Target, a deazaflavin-dependent oxidoreductase of the nitroreductase family from Actinomycetota: MNNRTKMRLQWRMHKLVWNLSGGRLGRRIGEMPVVELITTGRKSGQERQILITFLEDDGGPILIGTNAGLDRDPAWVHNLRANPTARARWNGTWRTVQGVELAGTERAAAWQAAVDAFAGYADYAAGLTRTVPIVQLRPA

Starting design, a 76-residue minibinder: GLEGLSPEERAEMVAYVERSVEALAGLDDDEDIDAYSDRWFAGGIPDDEEDADEEEDRIYEALKRLALRRLERALA

Co-folded model of the target and the binder:
Amino acid sequence: MNNRTKMRLQWRMHKLVWNLSGGRLGRRIGEMPVVELITTGRKSGQERQILITFLEDDGGPILIGTNAGLDRDPAWVHNLRANPTARARWNGTWRTVQGVELAGTERAAAWQAAVDAFAGYADYAAGLTRTVPIVQLRPA
Amino acid sequence: GLEGLSPEERAEMVAYVERSVEALAGLDDDEDIDAYSDRWFAGGIPDDEEDADEEEDRIYEALKRLALRRLERALA
């Protein structure tokens, strides 16, 4: 079984624990906190649930779209670009948010903070031909 | 869902997830199960719904059935 399949199965087991516990278990992966994000599928229009680690910030969770090293942007990024209004739950509270893709110096600062928190982001990015998108979930 | 699980039952859920990760990682003595889990989850979680295939789905359903059976036994 290849490493990508192992990682995806590990993620699915994490979602199982999260869903069975009503979001009380699995709130951290390593030292990174987890947010539950409900986007609108770009093609289907259906709600799409994801769980993802985030960087804490006063303006709302910052999400790093490394997509575990795949050389394409994750689906949640495409969904937020098409419909930036989403629902997210962190620290036990649901909020309506706007997904704002960071640019310029704001993105550069967020990227550095991500690498400082987990050096593995730099490892993922080293093999990519794309610029890793960084999206902040800003409460409405 | 399993609302009302005690702290002990929650600890068992976490331990089960860790054991299933160990089984998924294989038997490579040079790789630590905890380090493997932290490295791959915290470093960027893939968007699994668009990339999953039928074999991965079968493996996941087997893992899920095993996890649910362990929880049912713990509640009995």

The site included the target's N-terminal helical stretch, which mixes hydrophobic residues (L9, W11, M13, L16, V17, L20) with basic ones (K6, R8, R12, K15). Beside it lay a strand spanning R48 to T53 and the aromatics W76, F118 and Y124. Every structure and binding outcome described here was predicted by computer, not measured.

The first mutant combined L24Q and F41R, and computed binding went down. Loop residue L24 had rested on target M1 and L9, and F41, in helix 1, on target I29. The binder settled differently, with glutamine by target H14 and V17 and arginine by target F118. Placing polar groups at two hydrophobic contacts probably hurt.

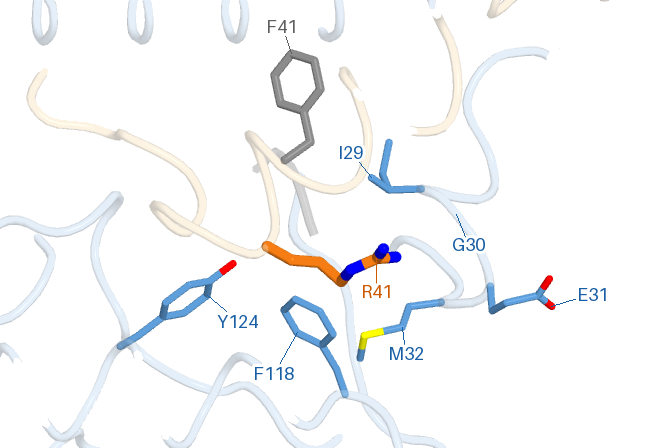
F41R near target I29, M32 and F118, with the old binder laid onto the new pose; in close-ups the old side chain is gray, the new one orange and the target blue. These views use one predicted model apiece and draw its polar contacts as dashes; the discussion ignores those that don't recur across predictions.

Y60L with L68F, both in helix 2, was inferior by the score. Y60 had lain against target R12 and L68 against target L20. The mutant could not be placed reliably, so its contacts offered no explanation.

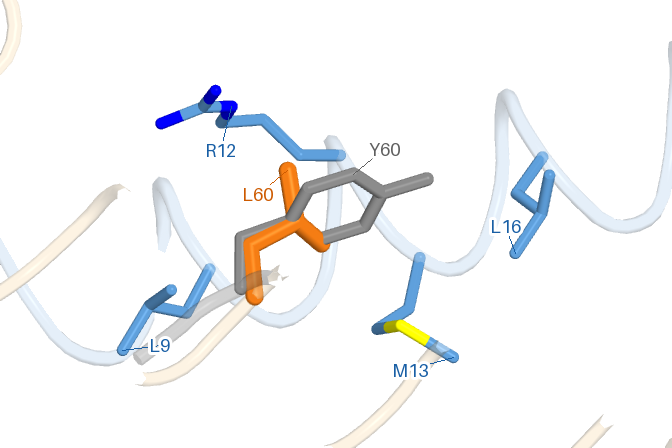
Y60L with target L9, R12, M13 and L16.

With M13L and A23W in the N-terminal loop, computed binding went up. Leucine kept the methionine's contacts with target V17, L20 and L25. A23 had had no consistent partner, whereas tryptophan reached target K6 and Q10, plausibly burying more surface. Binder Y36 also gained a hydrogen bond to the target N3 backbone. This became the working design.

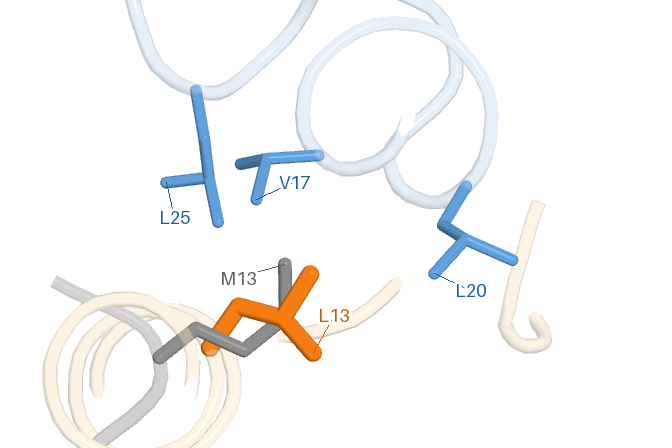
M13L with target V17, L20 and L25.

Adding P46A and Y60W gave a mutant superior by the score, and both were kept. In the loop between the helices, position 46 traded target M7 and A68 for I52. Y60 had met only target R12, but tryptophan spanned L9, R12, M13 and L16. A broad ring likely suits this largely hydrophobic face, though its share of the gain was not isolated.

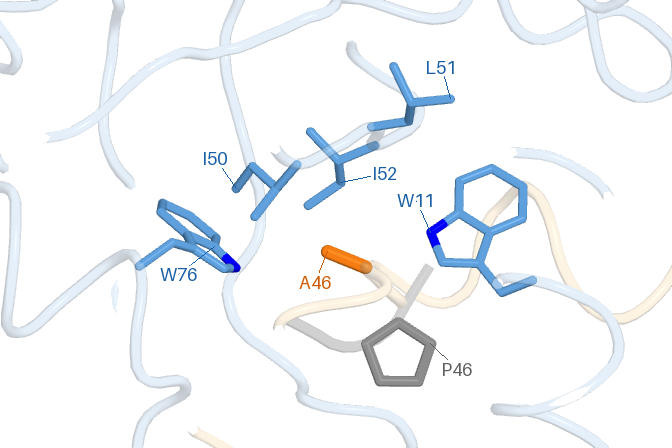
P46A near target W11, L51 and I52, with the old binder laid onto the new pose.

F41M and A42P, in helix 1, raised computed binding and joined the working design. Proline left the alanine's partner, target Y121, kept F118, and took over the phenylalanine's contacts with I29, M32 and T53, including the backbone hydrogen bond to T53. Methionine lay against target Q10, W11 and I29, its backbone bonding to W11. The pair seemed to fill this region more completely.

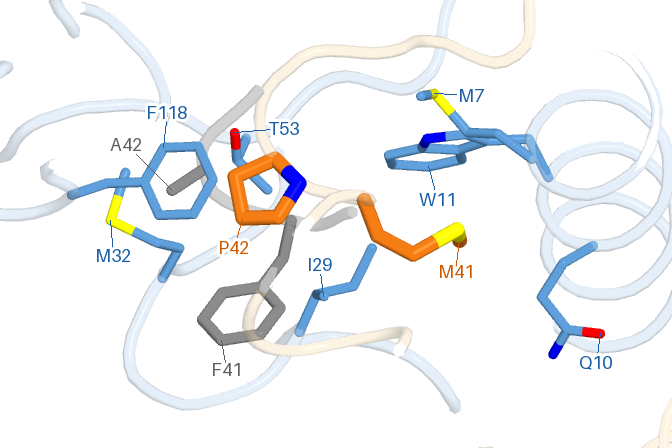
A42P and F41M with target Q10, W11, I29, M32, T53 and F118.

L5A with D38P lowered computed binding. Loop residue L5 had covered target S21 and L25, while the shorter alanine only grazed R24. Position 38 was marginal to the interface either way, but proline may have disturbed helix 1, since nearby Y36 lost its hold on target N3.

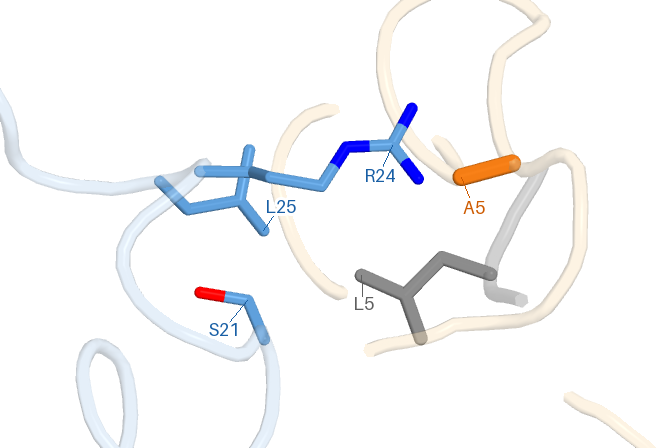
L5A with target S21, R24 and L25.

The loop substitutions V17I and E49D left computed binding about level and were not kept. Isoleucine extended the valine's contact with target M13 to L16 and V17. Aspartate preserved the salt bridge to target R48 and added a hydrogen bond to N79. Both conserved the original chemistry, and the extra contacts brought no net gain.

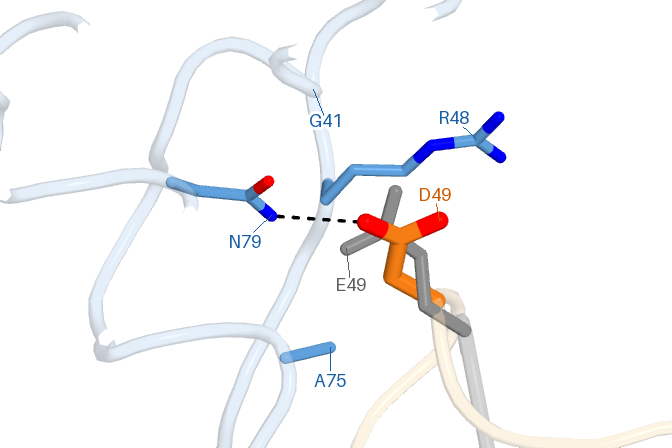
E49D with target R48, A75 and N79.

V21L plus E56Y was inferior by the score. Leucine firmed up a faint loop contact with target M13. In helix 2, however, E56 had formed salt bridges with target R8 and R12, and neutral tyrosine offered only a hydrogen bond to R12 and contact with R8 and L9. The missing charge was a likely cost, and binder Y36 also lost its bonds to target N3.

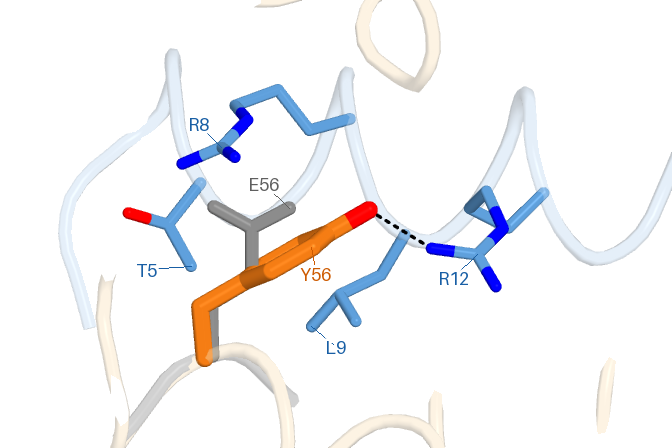
E56Y with target R8, L9 and R12.

Y16I and I45E, both in loops, made little difference to computed binding and were set aside. Isoleucine gave up the tyrosine's hydrogen bond to target H14 and only brushed V17. Glutamate stayed against target I52 and W76 and added I50, perhaps using its aliphatic stem as the isoleucine had used its own carbons.

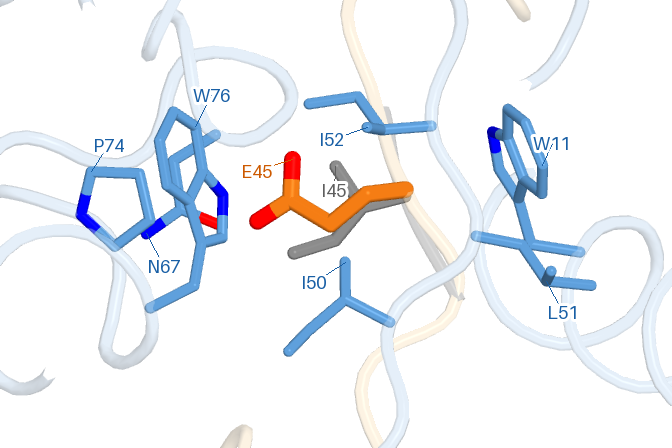
I45E with target I50, I52 and W76.

Computed binding fell with R39Q and L63F. Position 39, in helix 1, hardly engaged the target in either form. L63, in helix 2, had sat against target L9, but phenylalanine only skimmed M13, suggesting a poor fit for the ring. Binder Y36 lost contacts with target N3 as well.

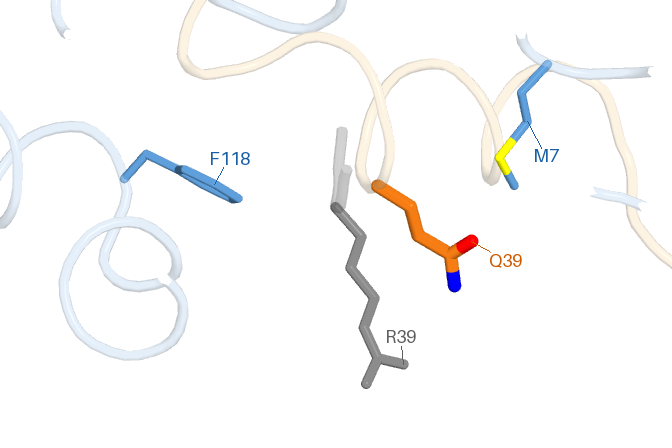
R39Q with target M7 and F118.

The mutant carrying L24N and E56K was inferior by the score. L24 had nestled among target K6, L9 and Q10, and asparagine made just a hydrogen bond to Q10. Lysine replaced the salt bridges to target R8 and R12 with a positive charge near R8. Both lost hydrophobic contact and repulsion could have contributed.

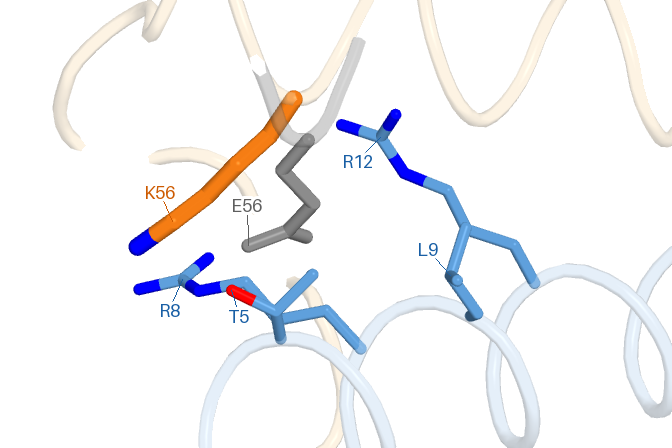
E56K with target R8, L9 and R12.

S20W with W23D sent computed binding sharply down. At loop position 20, tryptophan retained the serine's hydrogen bond to target Q10 and also lay against L9 and M13. Aspartate lost the contacts W23 had made with target K6 and Q10, and binder Y36 let go of target N3. A new ring apparently could not make up for these losses.

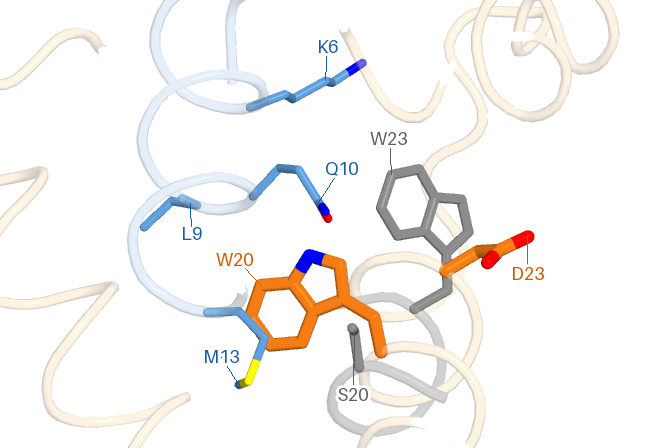
S20W and W23D with target K6, L9, Q10 and M13.

For L24D and D47S, the drop in computed binding was large. Aspartate at 24 kept only a glancing contact with target K6, losing L9 and Q10. Serine at loop position 47 left target I50 for W11, K15 and hydrogen bonds to L51, while binder Y36 lost target N3. The result fit a preference for a hydrophobic residue at 24, without isolating it.

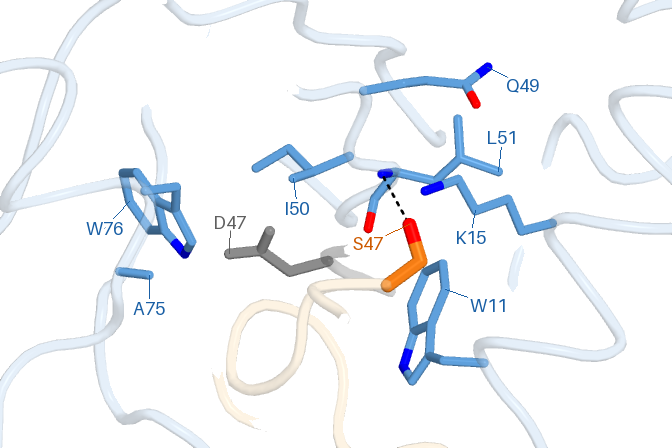
D47S with target W11, K15, I50 and L51.

E9L and L27Y, in the N-terminal loop, were roughly neutral by the score and were not adopted. Leucine at 9 gave up the salt bridge to target R24 but lay against R24 and L25. Tyrosine lost the contact L27 had made with target M1. Neither original interaction appeared essential.

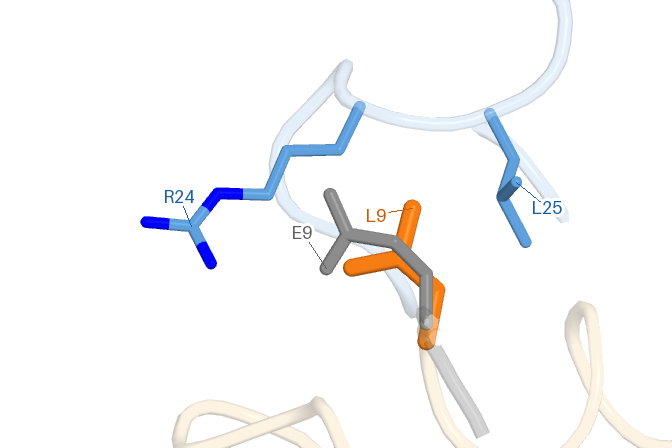
E9L with target R24 and L25.

Y36E with W60E was far inferior by the score. Y36, in helix 1, had lain along target N3, K6 and M7, hydrogen bonding to N3 and M7, and glutamate found no lasting partner there. E60 formed a salt bridge with target R12 but abandoned L9, M13 and L16, and the binder moved. One ion pair seemed poor compensation for two aromatic rings.

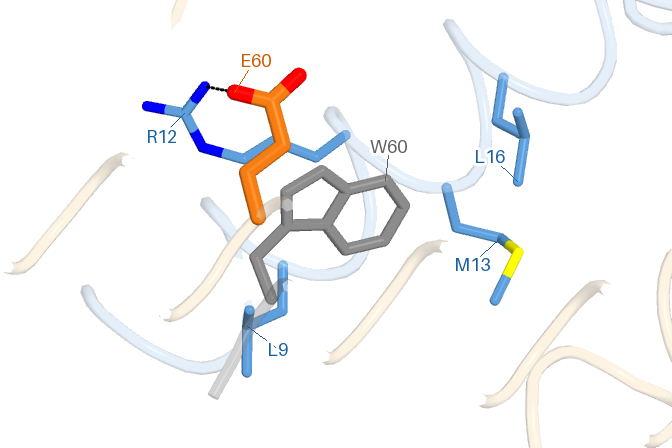
W60E with target L9, R12, M13 and L16.

With V17Y and Y36W, computed binding went down steeply. Tyrosine at 17 still met target M13. Tryptophan kept contact with target N3, K6 and M7 and added Q10, but lost the hydrogen bonds to the N3 and M7 backbone. The bulkier rings may also have displaced neighbours, as binder L13 lost target L20 and binder W23 lost target Q10.

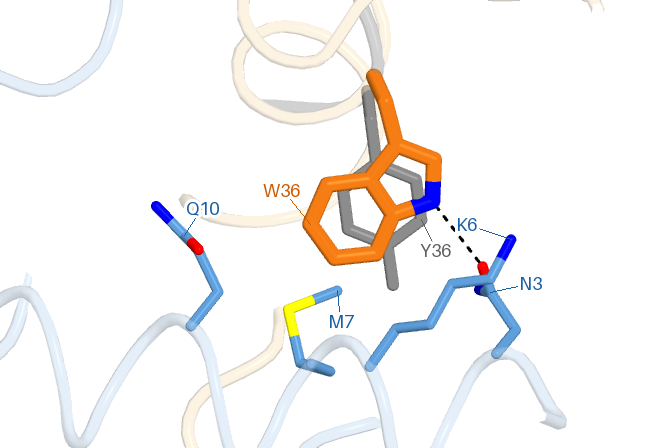
Y36W with target N3, K6, M7 and Q10.

Computed binding held about steady with E50D and D57Q, which were not carried forward. Loop position 50 went from faint contacts to nothing consistent. In helix 2, both D57 and the unchanged E56 lost their salt bridges to target R12, suggesting that pairing with this arginine mattered little.

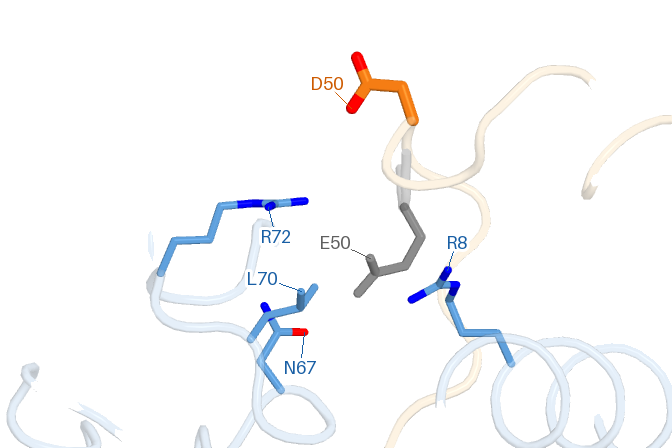
E50D with target R8, N67, L70 and R72.

D28Y and L71I reduced computed binding. Tyrosine gave loop position 28 a new contact with target K6, while position 71, in helix 2, remained on the fringe of target L20. These local contacts did not explain the decline, although binder Y36 again lost target N3.

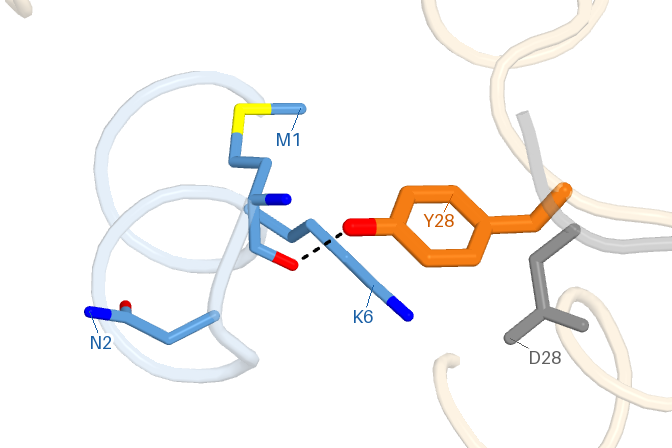
D28Y with target M1, N2 and K6.

Y36E paired with M41D was inferior by the score. Glutamate again made none of the tyrosine's contacts. Aspartate only grazed target W11, F118 and Y124, and binder W40 moved onto the methionine's former partners, target Q10, W11 and I29. That patch seemed to favor a large nonpolar side chain over a short acid.

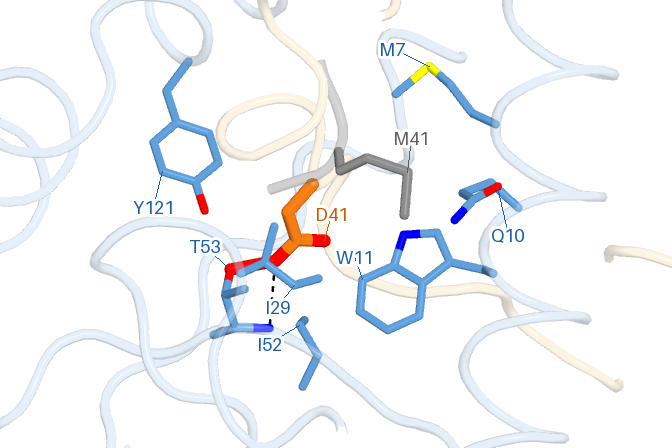
M41D with target Q10, W11 and I29.

The best design carried M13L, A23W, F41M, A42P, P46A and Y60W. It was far superior to the start by the score, with a confidently predicted interface.

Final design: GLEGLSPEERAELVAYVERSVEWLAGLDDDEDIDAYSDRWMPGGIADDEEDADEEEDRIWEALKRLALRRLERALA

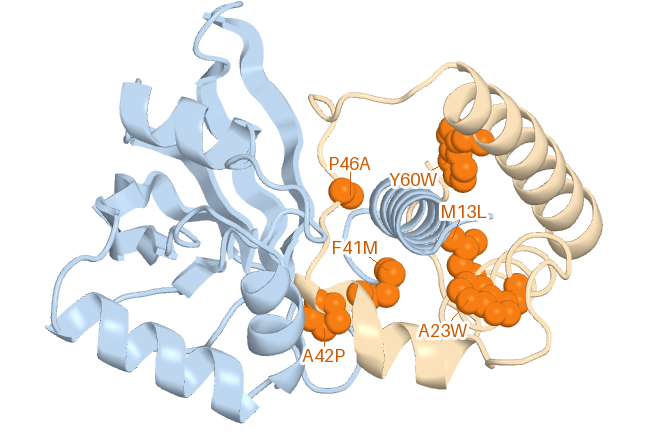
The final complex, with the target pale blue, the binder pale orange and side chains that differ from the start as orange spheres.

The predictions favor broad nonpolar coverage of the target's N-terminal helical stretch, though substitutions came in pairs and single-position preferences are inferences. On the binder, they favor tryptophan at 60 over target L9, R12, M13 and L16, tryptophan at 23 and leucine at 24 by target K6 and Q10, and leucines at 5 and 13 near target L25. Methionine at 41 and proline at 42 suit the patch around target W11, I29 and T53, with a small alanine at 46 against target L51.

Among polar contacts, the predictions favor tyrosine at binder position 36, whose bonds to target N3 were lost in many inferior mutants, and an acid at 56 facing target R8. Binder positions 9, 16, 27, 45, 49, 50 and 57 looked more tolerant. The models argue against polar or charged residues at 24 and 41, acids in place of the rings at 23, 36 and 60, a positive charge at 56, and extra bulk that disturbs existing contacts.